# Designing a nanobody against a SOUL heme-binding protein

The starting design is a 121-residue nanobody (VHH) modelled against the SOUL heme-binding protein from Rubritalea, or possibly one domain of it.

Target sequence: MKRVTKWIVSGMGLLGLTLFATMTASAIEKPEFEQLVKDGKMEVRKYAKIHIVSTSMEQEGQRNSAFRKLANYIGKGNEKQQKIKMTAPVIVDHSQKKDKADGAKVTMSFVVPKKVVEAGIPEPTDPDVKLSVIEGGKYAVTSFMNSNSEKARQEAITELRAWIKEKGYKEKGEPSFAFYNPPWIPQALRTNEVWIEID

Starting nanobody: QVQLQESGGGLVQPGGSLRLSCAASGFTFSDHPMSWVRQAPGEGREWVSSIDDDGDSTWYADSVKGRFTIARDNVKNTLYLLMDSLKSDDTAVYYCAKHDVPGPFDVTIYWGQGTQVTVSS

Numbering is sequential along each chain rather than by an antibody scheme. All structures and binding effects here are computed, not measured.

The nanobody gathers around the target loop containing Trp184, a residue touched by the binder's Pro33 (CDR1), Trp59 (CDR2), His99 and Val101 (both CDR3). Framework Trp47 rests on target Ile185, Pro186 and Leu189. In CDR2, Asp53 forms a salt bridge with target Lys83, while Asp54 and Asp56 pair with target Lys85. In CDR3, Pro104 and Phe105 lie against a patch that includes target Phe67 and Phe179, and Asp106 hydrogen-bonds to target Asn64.

Each mutant is built from and compared with the best design so far, called the reference.

## S57N+P104Y

How would S57N+P104Y change the interaction with the target?

Prediction: It would strengthen it, and this mutant becomes the reference. In CDR2, Ser57 only grazes target Ser26 and Ile28, whereas Asn57 hydrogen-bonds to the Ile28 backbone. In CDR3, Pro104 touches target Phe67 and Met108. Tyrosine spreads across target Phe67, Val90, Phe179, Asn181 and Pro183, hydrogen-bonding to the Asn181 backbone and, through its own backbone, to target Arg190. The binder shifts, and its Asp56 loses packing against target Lys85 but keeps the salt bridge. The added contacts plausibly explain the gain, though neither mutation can be credited alone.

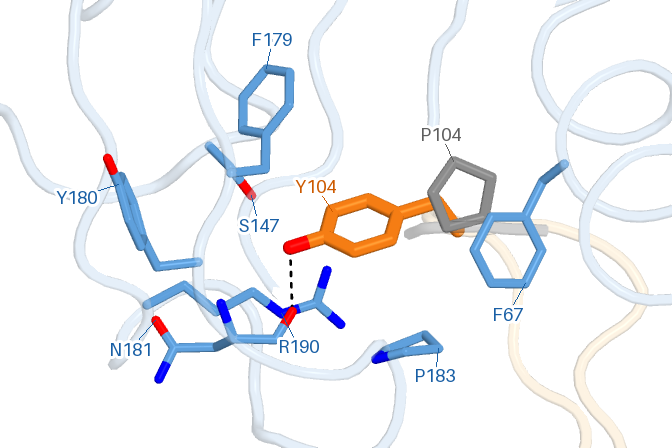
P104Y near target Phe67, Phe179, Asn181 and Arg190, with the old side chain gray, the new one orange and target residues blue. These views use one predicted model apiece and draw its polar contacts as dashes; the text counts only contacts that most of the models share.

## D56Q+F105K

Does the D56Q+F105K mutant outperform the reference at binding?

Prediction: No, it falls far short and has no reliable pose. Glutamine removes the charge that binder Asp56 offers target Lys85. Lysine replaces the Phe105 ring, which lies against target Arg63, Ser147, Asn148 and Phe179, and would bring a positive charge near the arginine. Either change could be responsible.

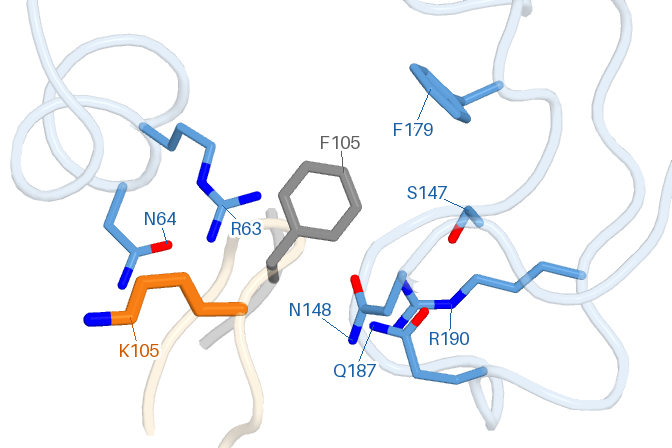
F105K with target Arg63, Ser147, Asn148 and Phe179.

## D56E

Does D56E reduce the binder's affinity for the target?

Prediction: No, it leaves it about as is, so the reference keeps Asp56. Both acids form a salt bridge from CDR2 to target Lys85, which suggests that this pairing tolerates a longer side chain.

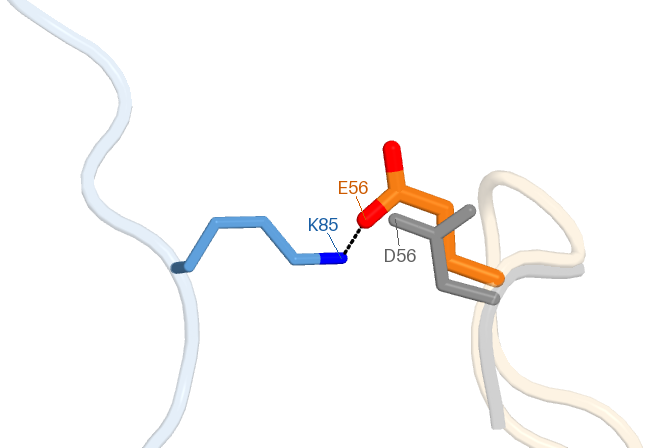
D56E beside target Lys85.

## W59Y+G103F

How would binding shift if the binder took on W59Y+G103F?

Prediction: It would likely weaken sharply, with no dependable placement on the target. Tyrosine offers less surface than binder Trp59, which covers target Pro182, Trp184 and Ile185. In CDR3, Gly103 skims target Asn64, Phe67 and Pro183, where a phenyl ring may not fit. The two effects cannot be separated.

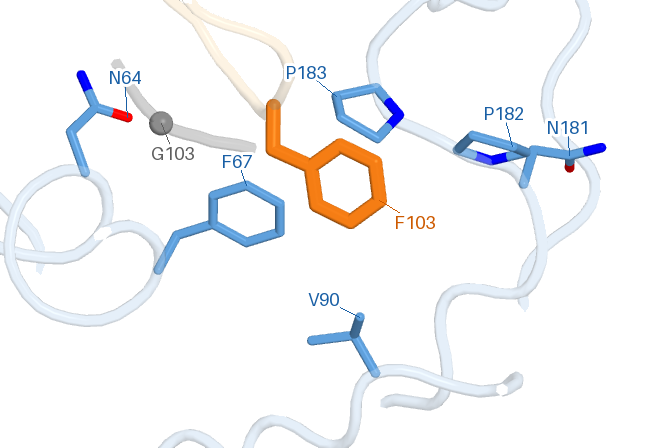
G103F laid onto the reference's pose, with target Asn64, Phe67 and Pro183.

## D53Q+D106G

How would D53Q+D106G change the interaction with the target?

Prediction: It would weaken it greatly, leaving the pose uncertain. The binder gives up the Asp53 carboxylate that pairs with target Lys83 and the Asp106 side chain that hydrogen-bonds to target Asn64. Either loss might matter, and glycine could also loosen CDR3.

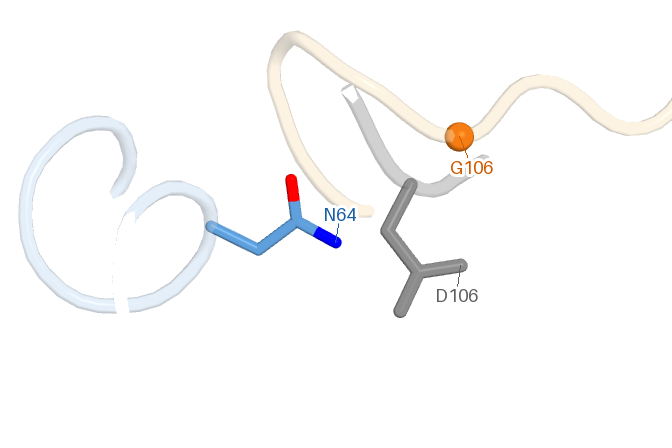
D106G beside target Asn64.

## F105G

Does the F105G mutant outperform the reference at binding?

Prediction: No, it underperforms by a wide margin, and no convincing complex emerges. Binder Phe105 contacts target Arg63, Ser147, Asn148 and Phe179, and its backbone hydrogen-bonds to target Gln187. Glycine strips away the ring and frees the backbone, so the result suggests that a large side chain here anchors CDR3.

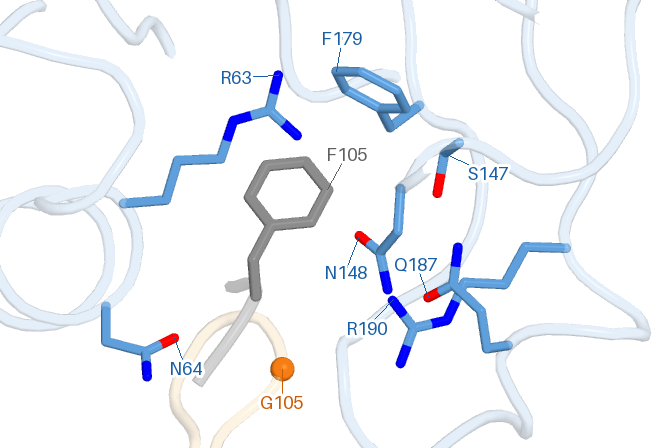
F105G with target Arg63, Asn148, Phe179 and Gln187.

## P33G

Does P33G reduce the binder's affinity for the target?

Prediction: Yes, it reduces it severely, and the binder cannot be placed with confidence. In CDR1, Pro33 presents a rigid, nonpolar ring to target Trp184. Glycine offers neither that surface nor that stiffness, and both may count.

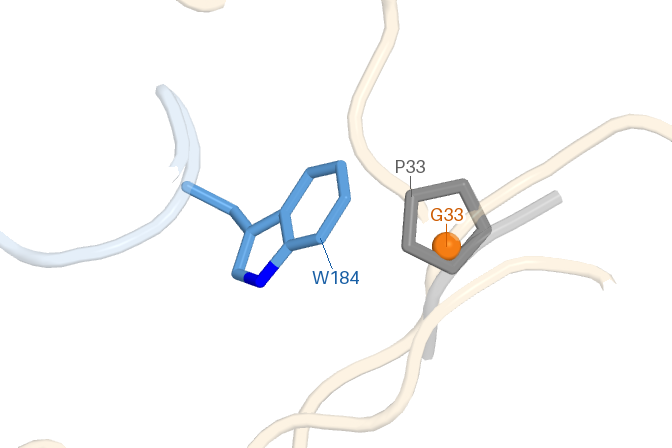
P33G beside target Trp184.

## N57S+D106Y

How would binding shift if the binder took on N57S+D106Y?

Prediction: It would likely become much weaker, with no trustworthy pose. Binder position 57 returns to serine, giving up the asparagine that bonds to the target's Ile28 backbone. A bulky ring replaces binder Asp106, the partner of target Asn64. The starting design docks with Ser57, so D106Y is the likelier cause, though it is not isolated.

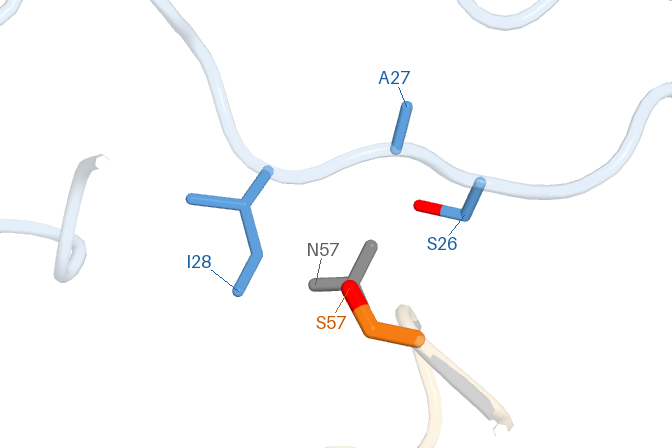
N57S with target Ser26, Ala27 and Ile28.

## S30G+W59D

How would S30G+W59D change the interaction with the target?

Prediction: It would weaken it substantially, and the docking becomes unclear. Ser30 in CDR1 only brushes target Lys83, while binder Trp59 lies against target Pro182, Trp184 and Ile185. A small acid facing that nonpolar surface seems the greater problem, but S30G may contribute.

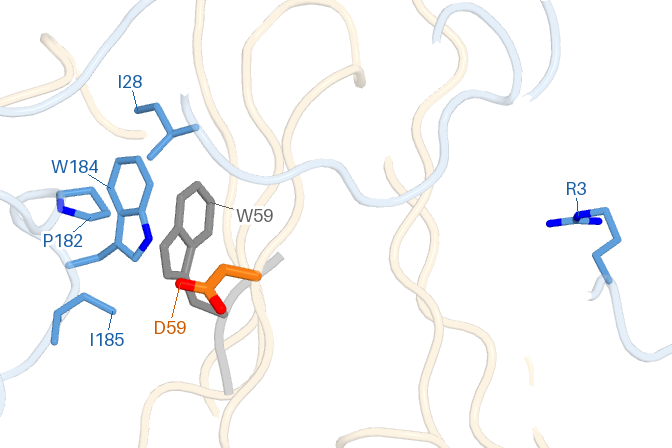
W59D with target Pro182, Trp184 and Ile185.

## P33A+N57E

Does the P33A+N57E mutant outperform the reference at binding?

Prediction: No, it underperforms. Binder Ala33 still touches target Trp184, as proline does. Binder Glu57, however, loses the hydrogen bond to target Ile28 and only grazes target Ala27 and Lys85. As the binder shifts, its Asp54 loses the salt bridge to Lys85, and its Val101 and Tyr104 leave target Phe67 and Val90, respectively. These scattered losses may explain the decline, and either mutation could trigger them.

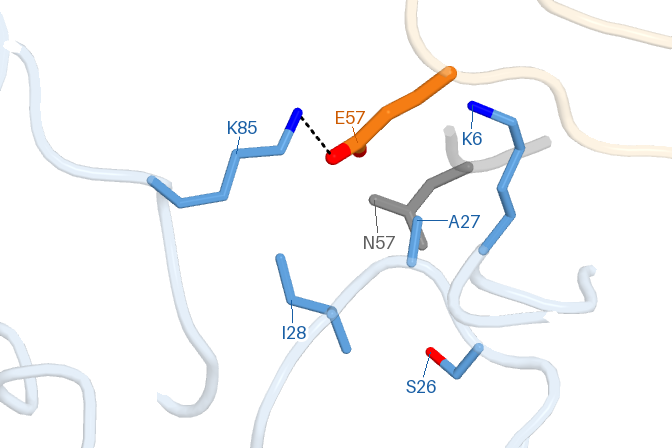
N57E with target Ala27, Ile28 and Lys85.

## N57L+W59E

Does N57L+W59E reduce the binder's affinity for the target?

Prediction: Yes, it reduces it greatly, with no credible bound arrangement. A leucine side chain cannot reproduce the hydrogen bond from binder Asn57 to target Ile28. Glutamate puts a charge where binder Trp59 meets the nonpolar target loop around Trp184. Both are plausible mismatches.

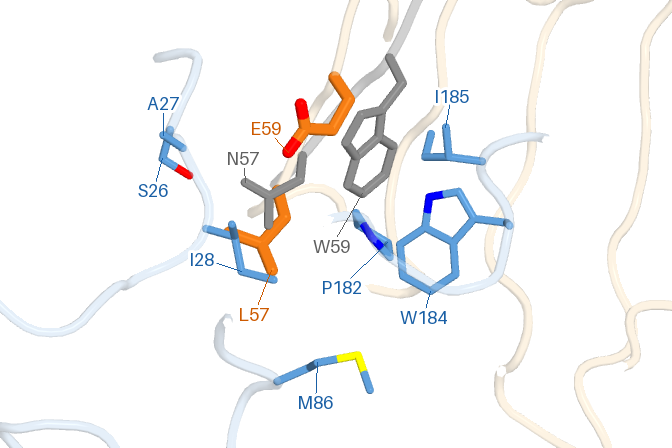
N57L+W59E with target Ile28, Pro182, Trp184 and Ile185.

## D56N+G103D

How would binding shift if the binder took on D56N+G103D?

Prediction: It would likely drop steeply, leaving the pose unresolved. Binder Asn56 lacks the charge for a salt bridge with target Lys85. Binder Asp103 adds bulk and charge where glycine passes close to target Phe67. Either or both could be costly.

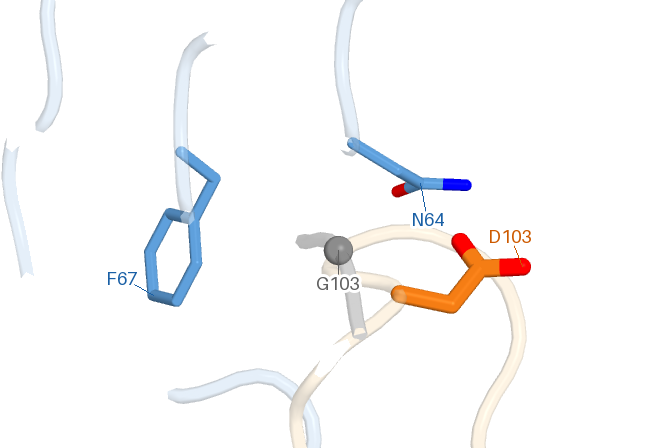
G103D with target Asn64 and Phe67.

## F105W

How would F105W change the interaction with the target?

Prediction: It would strengthen it, and F105W joins S57N+P104Y in the reference. Binder Trp105 keeps the packing against target Arg63, Asn148 and Phe179 and now hydrogen-bonds to target Ser147. The pose adjusts, and the backbone hydrogen bonds from binder positions 105 and 104 to target Gln187 and Arg190, respectively, disappear. A broader ring able to donate a hydrogen bond apparently suits this partly polar patch enough to outweigh those losses.

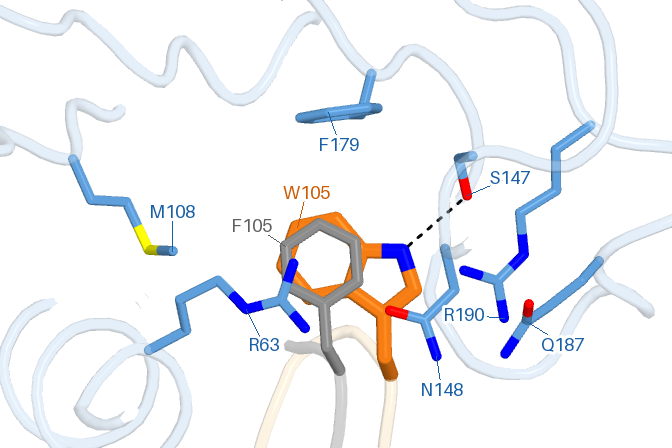
F105W with target Arg63, Ser147, Asn148 and Phe179.

## G103V

Does the G103V mutant outperform the reference at binding?

Prediction: No, it does far worse and cannot be docked reliably. Binder Gly103 makes only glancing contact with target Asn64, Phe67 and Pro183, so lost contacts do not explain this. CDR3 may need glycine's small size, or backbone angles that valine cannot easily adopt.

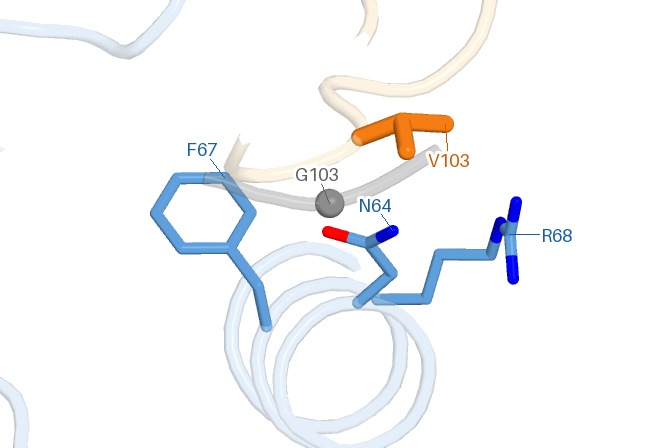
G103V with target Asn64, Phe67 and Arg68.

## D56E+P102I

Does D56E+P102I reduce the binder's affinity for the target?

Prediction: No, it raises it greatly, and both mutations enter the reference. Binder Glu56 keeps the salt bridge and adds packing against target Lys85, though it lacks the reference's backbone hydrogen bond to target Ser26. In CDR3, Pro102 only skims target Asn64, Phe67 and Arg68, whereas the Ile102 backbone hydrogen-bonds to Arg68. The binder resettles, and its Tyr104 regains the backbone bond to target Arg190 and also lies against that residue.

D56E alone changes little in an earlier reference, which points to P102I or the combination. Removing proline's constraint may let CDR3 sit more favorably.

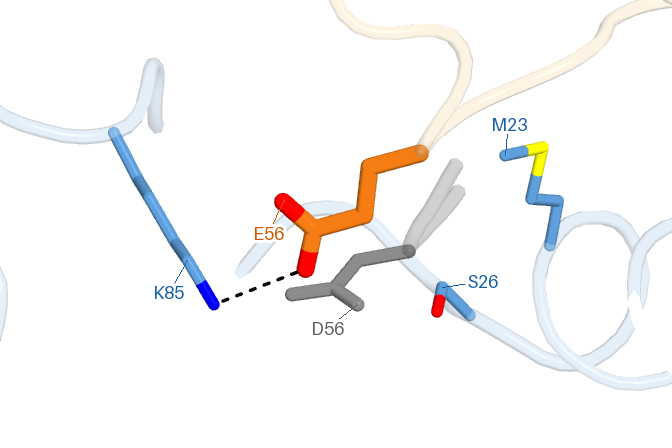
D56E with target Met23, Ser26 and Lys85.

## D53W+G55L

How would binding shift if the binder took on D53W+G55L?

Prediction: It would likely weaken a great deal. In CDR2, Trp53 trades the salt bridge with target Lys83 for packing against target Met86 and Trp184, while position 55 makes no lasting contact before or after. The binder moves, and its Val101 gains contact with Trp184, but its Trp59 leaves target Ile28 and its Tyr104 loses its hold on target Arg190. The new packing seems not to repay these losses, although replacing Gly55 could also distort CDR2.

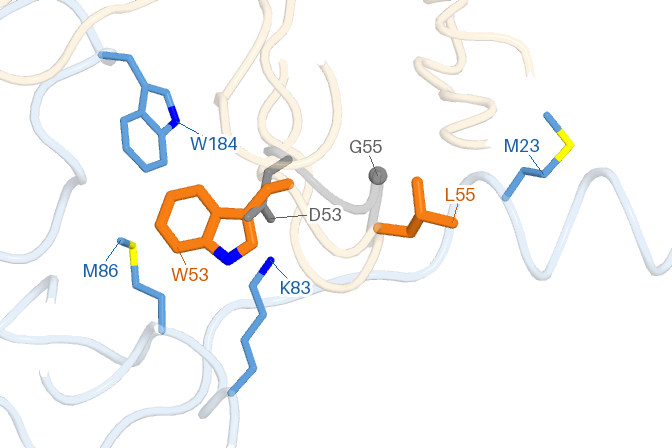
D53W+G55L with target Lys83, Met86 and Trp184.

## H99D

How would H99D change the interaction with the target?

Prediction: It would weaken it severely. The pose shifts, yet Asp99 in CDR3 touches target Trp184 as histidine does, so the contacts alone do not explain the drop. Burying a carboxylate against an aromatic ring may cost much more than burying histidine.

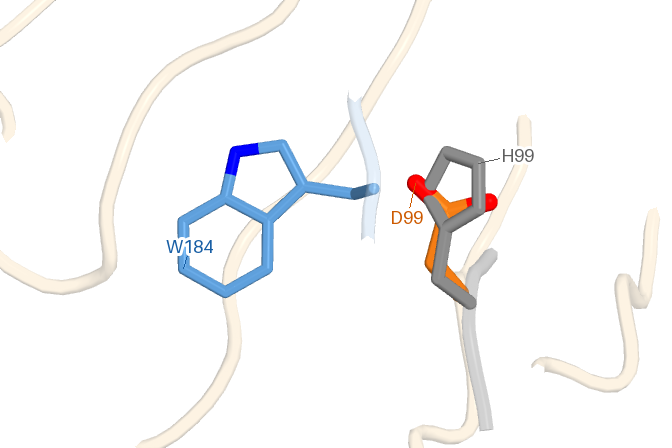
H99D beside target Trp184.

## Y104S

Does the Y104S mutant outperform the reference at binding?

Prediction: No, it lags far behind, with no well-defined pose. Binder Tyr104 contacts target Phe67, Val90, Phe179, Asn181, Pro183 and Arg190. Serine keeps a hydroxyl but is probably too short to fill this site or reach the Asn181 backbone.

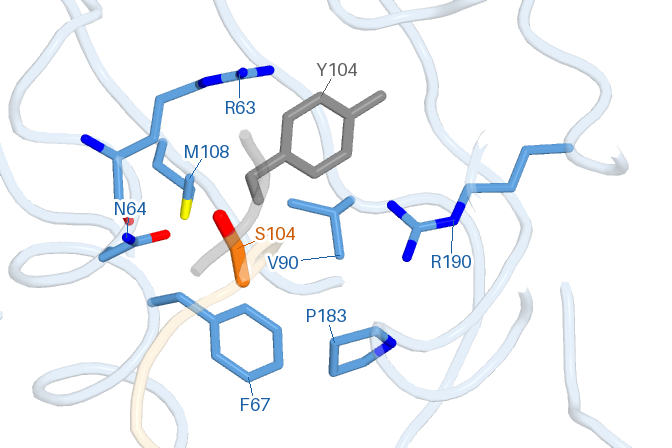
Y104S with target Phe67, Val90, Pro183 and Arg190.

## The final design

The best design overall carries D56E+S57N+P102I+P104Y+F105W. It is predicted to bind far better than the start, and its interface is modelled with confidence.

Final sequence: QVQLQESGGGLVQPGGSLRLSCAASGFTFSDHPMSWVRQAPGEGREWVSSIDDDGENTWYADSVKGRFTIARDNVKNTLYLLMDSLKSDDTAVYYCAKHDVIGYWDVTIYWGQGTQVTVSS

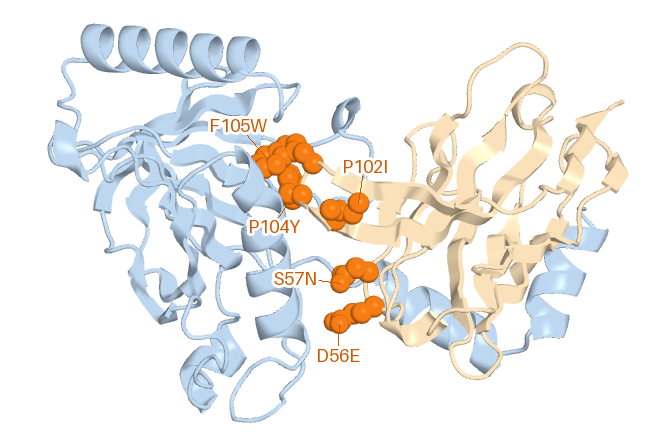
The whole final complex, with the target pale blue, the binder pale orange and side chains that differ from the start as orange spheres.

## What this target wants from a binder

The predictions favor large aromatic side chains in CDR3 that can also hydrogen-bond: Tyr104 against target Phe67 and the Asn181 backbone, and Trp105 against target Arg63, Ser147 and Phe179. Just before them, they favor glycine at 103 and, at least alongside Glu56, isoleucine over proline at 102.

Around target Trp184, the models favor rings at binder Pro33, His99 and probably Trp59, which is only ever changed alongside another residue. The favored polar contacts are acids at binder 53 and 56 facing target Lys83 and Lys85, binder Asp106 facing target Asn64, and binder Asn57 beside target Ile28, where it ends up packing rather than hydrogen-bonding. The evidence for these comes mostly from paired mutations and is less certain.

The predictions argue against small residues at binder positions 104 and 105, glycine at 33, added bulk at 103 and acids facing the target's Trp184 loop. More tentatively, they also argue against giving up the salt bridges to the target's lysines.